# Recognition of a bacterial antitoxin by a nanobody

The target, a bacterial antitoxin: MRINWQNYISIDPEIHHGEPCISGTRIPVSMIVGSVADGMSFDEIIDSYPQLKKESVQAALAYAADVVRHDVFLPLAG

The starting nanobody, numbered sequentially rather than by an antibody scheme: DVQLQASGGGSVQAGGSLRLSCVASQNIDSLFILGWYRQVPGSQRERVALILRRSIKYAGSVEGRFTISRDNAKNSIYLQMNNLKPEDSAVYYCRASNYGFYWGQGTQVTVSS

Predicted complex (target, then binder):
Amino acid sequence: MRINWQNYISIDPEIHHGEPCISGTRIPVSMIVGSVADGMSFDEIIDSYPQLKKESVQAALAYAADVVRHDVFLPLAG
Amino acid sequence: DVQLQASGGGSVQAGGSLRLSCVASQNIDSLFILGWYRQVPGSQRERVALILRRSIKYAGSVEGRFTISRDNAKNSIYLQMNNLKPEDSAVYYCRASNYGFYWGQGTQVTVSS
């Protein structure tokens, strides 16, 4: 079963103008997904962003998958 | 918003050396991932070298020949390329990330046999 990204991702208008981020951090989902797209492993991302866990990276990918399927269609500020 | 300016490319014969430089518009102390990628026309951009928080990673094809480094005082990232091969010919791009990710403009490296 895919990780429940709702438990790991939050939107705060004061953080990166409401960009979805890993909860409790300023680390955007877009940075994580882009890093994976550029060929970085989960361990490499966590090496550089110690606030993140494997579940954080999984959650970012699950969120992106749902957005692409139009399962999470939220207007974003900006 | 971080701007990156790559330089140091050029033409060199096989077996030669080049040193690429990438200057950042702000202190690289605040950047969490620093790296170099390269691209041959018609191919996807491939990873060459990364500086992570606690480790440095190289593509297998360049390990032992290339060295990535940083100079925080000069806001610069370097790629020392030794024993160059024709297969190393590409446009080289520097990359950095903090809460976003940023790409430099490419610098051409051409290695003739």

All structures and binding outcomes described here are computed predictions, not measurements.

## The CDR2 loop at target D47

If the binder undergoes L52→Y + R53→L + S55→D, its complex with the target is predicted to form far less readily. All three original residues meet target D47: L52 lies against it and target E44, R53 hydrogen-bonds through its backbone to it and target S48, and S55 adds a side-chain hydrogen bond. The variant has no reliable modelled placement. An aspartate at 55 could repel the target carboxylate, although the substitutions are not tested separately. The starting design remains the current lead.

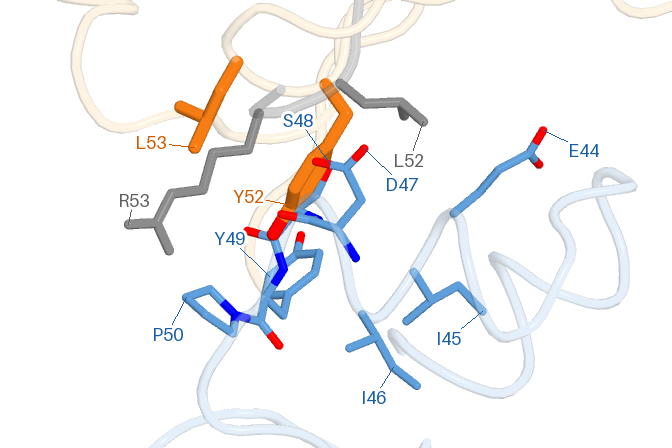
L52→Y + R53→L overlaid on the earlier pose near target E44, D47 and P50, with old side chains gray, new ones orange and target residues blue. Here and below, any dashes link polar atoms that lie close in one sampled model; only those that persist from model to model count as bonds in the text.

## The aromatic residues of CDR3

Against the target, the Y99→A variant is predicted to perform worse than the current lead. Binder Y99 rests on a patch of target loop residues, H16, R26, I27 and P28, and with alanine the model finds no dependable binding arrangement. A methyl group presumably cannot cover the surface that the broad ring spans. Y99 stays.

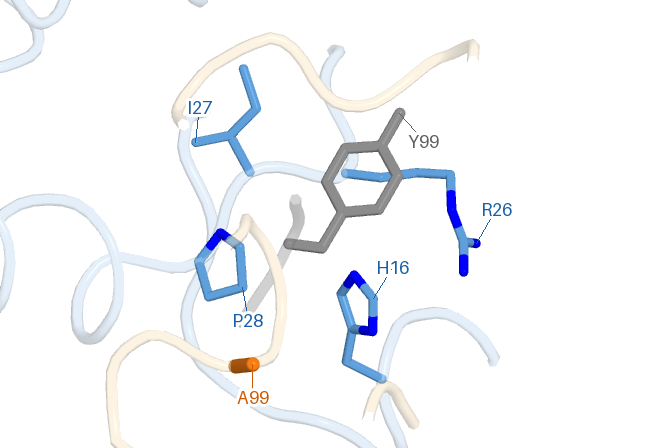
Y99→A overlaid on the earlier pose beside target H16, R26, I27 and P28.

Under S55→P + F101→L, the interface is expected to become much weaker. In the current lead, S55 hydrogen-bonds to target D47, and F101 lies on a target helix at M31 and G34. The variant cannot be placed with confidence. Proline removes a hydroxyl and constrains the backbone, while leucine may fit less well than a flat ring over the space a glycine leaves. Either could be responsible, and neither is kept.

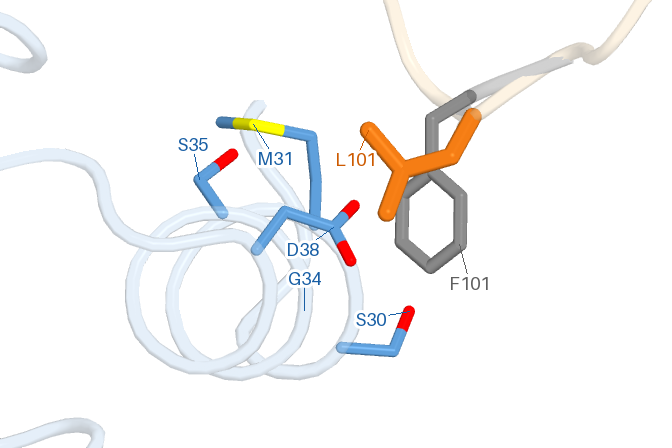
F101→L overlaid on the earlier pose near target M31, G34 and S35.

## Around target D47, S48 and Y49

D29→S + I33→Q + N98→D improves predicted binding. Binder I33 offers only packing, against target M40, S48 and Y49. Glutamine still packs against the first two and adds hydrogen bonds to target S35 and S48, which suggests that an amide suits this partly polar site. Binder position 29 has no persistent contact in either form, and position 98 keeps its backbone hydrogen bond to target Y49.

The gain comes despite the loss of two backbone hydrogen bonds, from binder F32 to target S48 and from binder R53 to target D47. Q33 shows the clearest change in contacts, but its share of the benefit is not isolated. All three substitutions pass into the current lead.

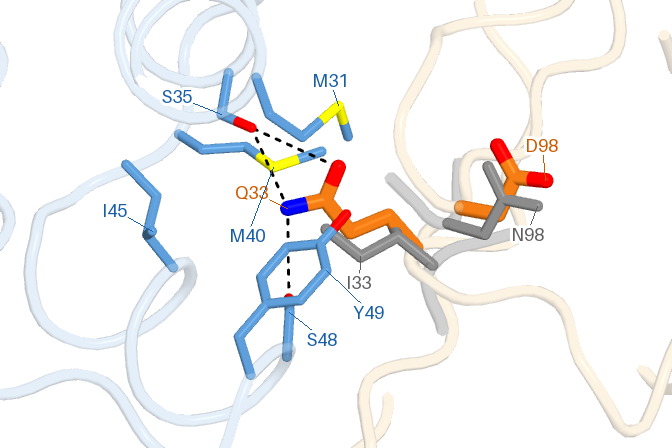
I33→Q + N98→D with target S35, M40, S48 and Y49.

Between the current lead and the R53→V variant, the better predicted binder is the current lead. The arginine side chain hydrogen-bonds to the backbone of target D47 and lies against target D47 and P50. Valine bonds to target D47 through its own backbone and touches target D47 and S48, but no longer reaches P50. The short, branched side chain appears to lack the necessary reach and hydrogen-bond donors, and R53 is retained.

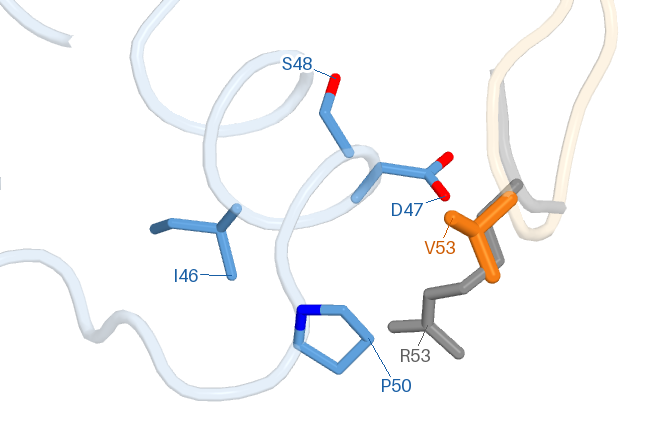
R53→V beside target D47, S48 and P50.

With F32→N, the complex is expected to form more readily. Phenylalanine and asparagine both sit against target Y49, so that contact does not require a ring. The visible gain lies elsewhere, as binder R53 recovers its backbone hydrogen bond to target D47. A smaller, polar residue in CDR1 may let the neighbouring CDR2 settle more closely on the target. This variant becomes the current lead.

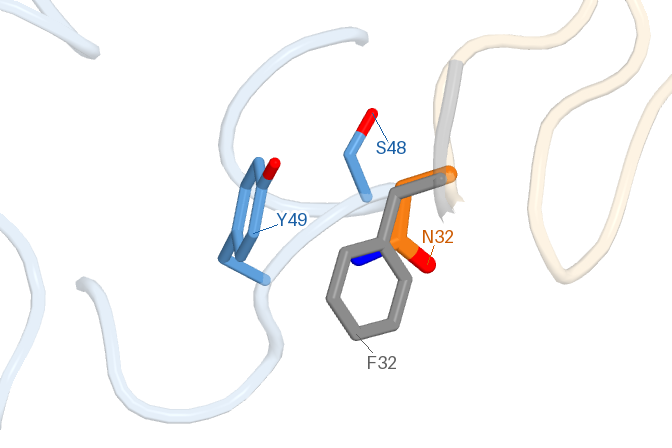
F32→N beside target S48 and Y49.

The N32→Y + R53→Y variant is predicted to perform far worse than the current lead. Beforehand, N32 touches target Y49, while R53 makes two hydrogen bonds with target D47 and reaches target P50. Afterwards, no trustworthy pose emerges. Two bulky rings may crowd this short stretch of the target, and tyrosine may be unable to reproduce the arginine's side-chain bond. Both substitutions are discarded.

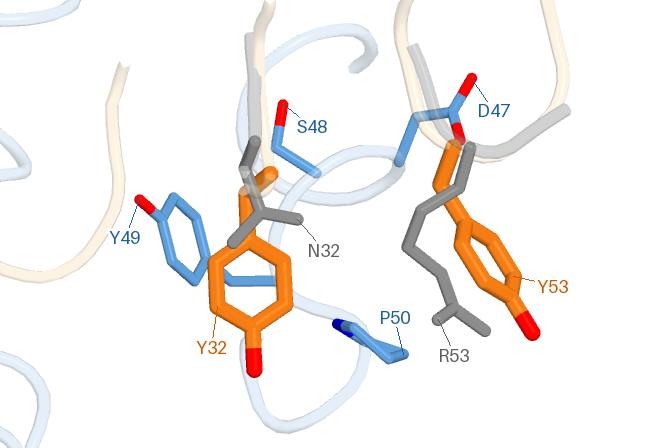
N32→Y + R53→Y overlaid on the earlier pose along target D47 to P50.

## CDR3 and the neighbouring loops

Under G100→E, the modelled interface becomes neither stronger nor weaker. Although position 100 lies between the binder's contacting residues Y99 and F101, neither glycine nor glutamate holds a lasting contact with the target. That probably explains why the added bulk and charge are tolerated. The current lead keeps G100.

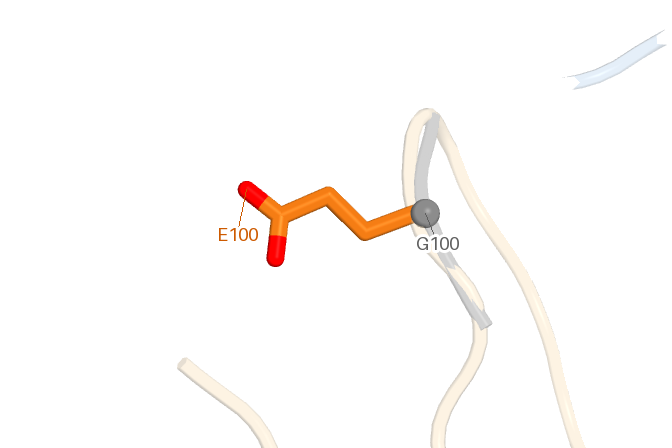
G100→E, with no target residue close enough to be drawn.

N32→Y + Q33→T + F101→Y weakens predicted binding. Y32 touches target S48 as well as Y49. T33, however, retains only the packing against target M40, giving up glutamine's hydrogen bonds to target S35 and S48. Y101 stays on target M31 and G34 but loses contact with target S35. Threonine may simply be too short to reach the serines, though the other two substitutions could contribute. The current lead is unchanged.

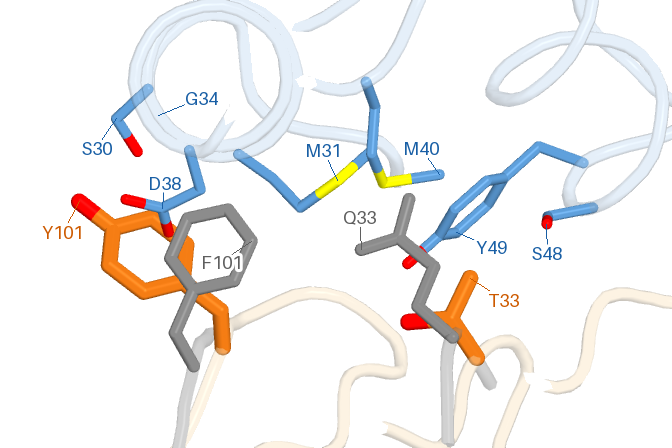
Q33→T + F101→Y with target M31, G34, M40 and S48.

## The target aspartates D38 and D47

Of the current lead and the R95→E + S97→G variant, the current lead is predicted to bind better by a wide margin. Binder R95 forms a salt bridge with target D38, and binder S97 hydrogen-bonds to target Y49. The variant's position on the target is too uncertain to describe. Glutamate would set one negative charge against another, a plausible cause, while glycine removes a hydroxyl and may loosen CDR3. Neither is adopted.

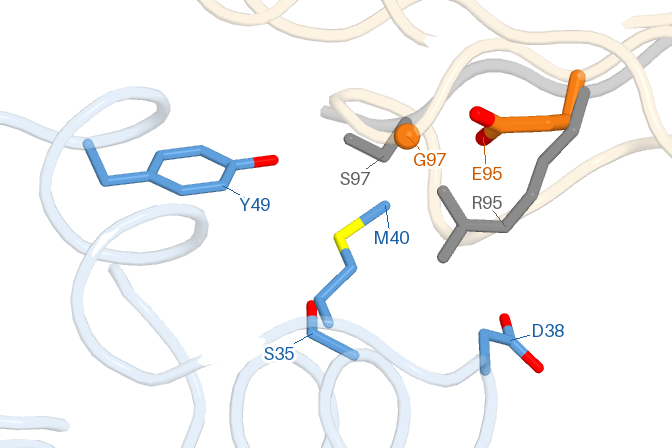
R95→E + S97→G overlaid on the earlier pose near target D38 and Y49.

If R53→V is made in the current lead, which now carries N32, the complex is again predicted to form less readily. Valine preserves the hydrogen bond from its own backbone to target D47, but loses the side-chain bond and exchanges contact with target P50 for S48. Because both designs have the backbone bond this time, the comparison points more directly to the arginine side chain, which stays.

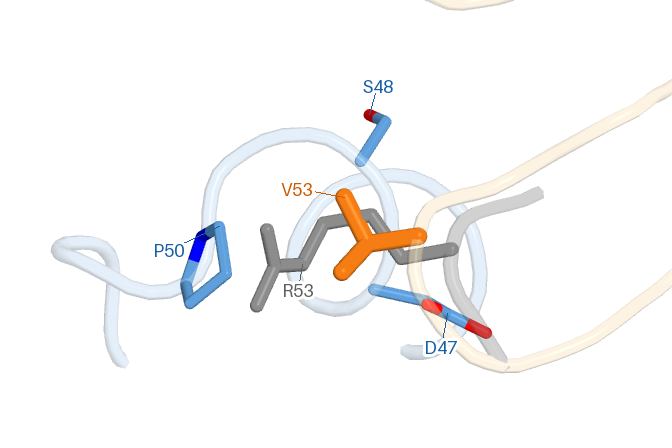
R53→V with target D47, S48 and P50.

Against the target, the R95→Y variant is expected to perform worse than the current lead. Tyrosine lies against target M40, and the salt bridge to target D38 is gone. Binder Y37 also loses its hydrogen bond to the backbone of that aspartate, and binder Q33 loses its bond to target S35, although binder N32 gains one to the backbone of target S48. Aromatic packing seems a poor substitute for the charge pair, and R95 is kept.

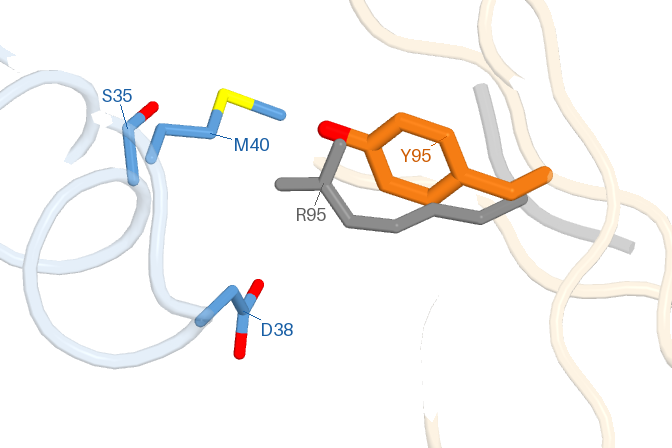
R95→Y among target S35, D38 and M40.

## CDR3 beside target Y49

Under S97→A + G100→E, the interface is predicted to become stronger. Alanine gives up serine's hydrogen bond to target Y49 and only grazes that residue, while E100 has no stable contact. Elsewhere, binder N32 gains a hydrogen bond to the backbone of target S48, binder K57 meets target E44, and binder Q33 loses both its bond and its packing with target S48.

Since G100→E alone makes no appreciable difference to the same design, S97→A is the likelier source of the gain, possibly in concert with it. A partly buried hydroxyl must shed water, and its hydrogen bond may not repay that cost. Both substitutions enter the current lead.

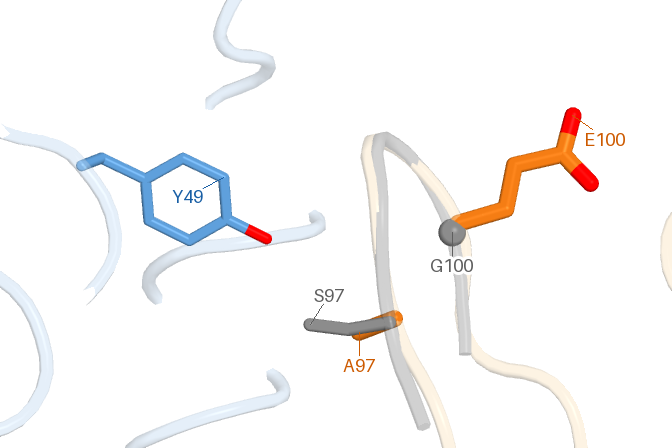
S97→A + G100→E with target Y49.

D98→N has essentially no effect on predicted binding. Either residue hydrogen-bonds to target Y49 through its backbone, which probably explains why an acid and an amide of similar size are interchangeable. Binder A97 picks up a contact with target M31 without evident benefit. The current lead keeps D98.

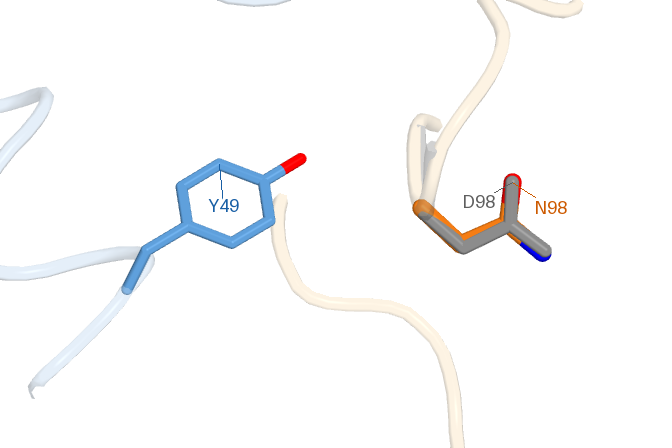
D98→N beside target Y49.

## Across the three binding loops

Between the current lead and the L52→Y + R54→K + F101→D variant, the prediction strongly favors the current lead. There, L52 lies against target E44 and D47, the backbone of R54 bonds to target D47, and F101 covers target M31, G34 and S35. No credible pose is found for the variant. Lysine conserves the charge at 54, so crowding by Y52 or a carboxylate on the largely nonpolar patch under 101 seems a likelier cause. None of the three is carried forward.

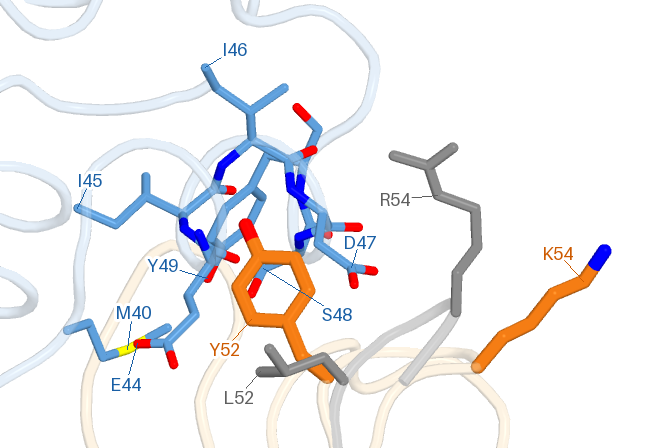
L52→Y + R54→K overlaid on the earlier pose near target M40, E44 and D47.

If the binder undergoes N32→F + D98→F, the complex is expected to form far less readily. F32 touches target Y49 but lacks asparagine's hydrogen bond and packing with target S48. F98 keeps the backbone bond to target Y49. Farther away, binder R47 and R53 lose their hydrogen bonds to the backbone of target G39 and D47, respectively. The result agrees with the earlier preference for asparagine at 32, though the ring at 98 may add a penalty of its own. The current lead stands.

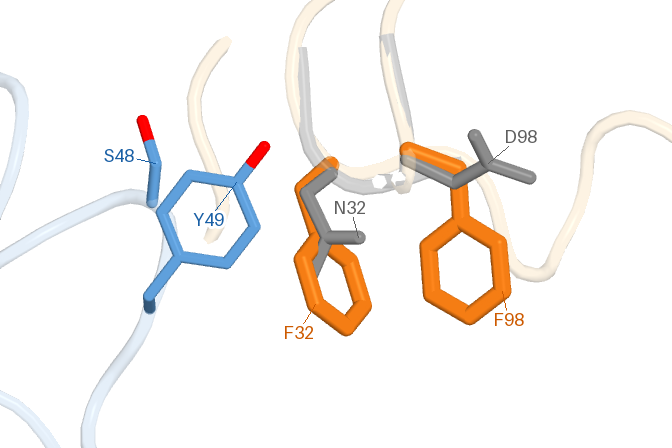
N32→F + D98→F beside target S48 and Y49.

The S30→D + L31→M + E100→G variant is predicted to perform worse than the current lead. Binder positions 30 and 31 make no consistent contact before or after, and G100 only brushes target M31. Binder Q33 and L52 even gain packing, against target S48 and M40 respectively. The contacts do not explain the decline, and the substitutions are not kept.

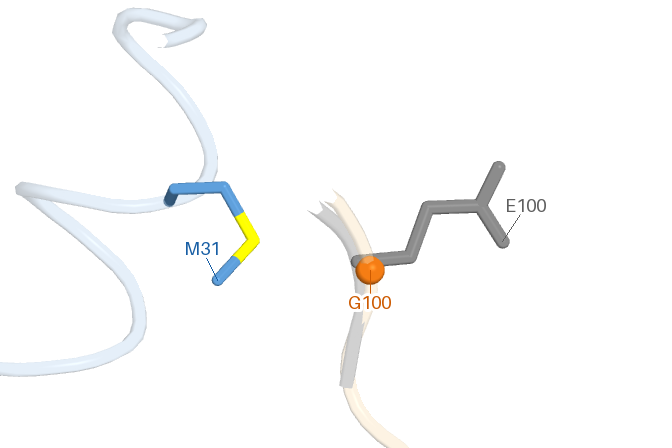
E100→G near target M31.

## The interface as a whole

The best design overall carries D29→S + F32→N + I33→Q + S97→A + N98→D + G100→E. It is predicted to bind far better than the starting nanobody, and its interface is modelled with confidence.

Its sequence: DVQLQASGGGSVQAGGSLRLSCVASQNISSLNQLGWYRQVPGSQRERVALILRRSIKYAGSVEGRFTISRDNAKNSIYLQMNNLKPEDSAVYYCRAADYEFYWGQGTQVTVSS

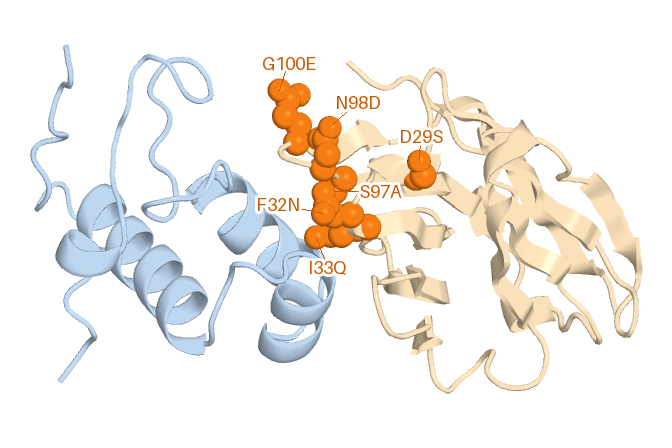
The whole final complex, with the target pale blue, the binder pale orange and side chains that differ from the start as orange spheres.

The predictions favor a binder that meets this target's acidic surface with positive charges and hydrogen-bond donors. Binder R95 pairs with target D38, and binder R53 reaches the backbone of target D47 and the ring of target P50. They are supported by CDR2 residues L52, R54 and S55 around target D47, and by two framework residues that are never varied, Y37 at target D38 and R47 at target E44.

Aromatic rings are favored at binder 99, over target H16 and R26 to P28, and probably at 101, over target M31 and G34, although F101 is changed only in combination. Near target S35, S48 and Y49, the predictions prefer a compact amide at binder 32 and, on less direct evidence, a longer amide at 33 and alanine at 97. Binder 98 accepts aspartate or asparagine, and 100 tolerates glutamate.

The clearest things to avoid are phenylalanine at 32, valine at 53, tyrosine at 95 and alanine at 99. Combined substitutions also cast suspicion on acidic side chains at 55, 95 and 101, proline at 55, and bulky rings at 52, 53 and 98.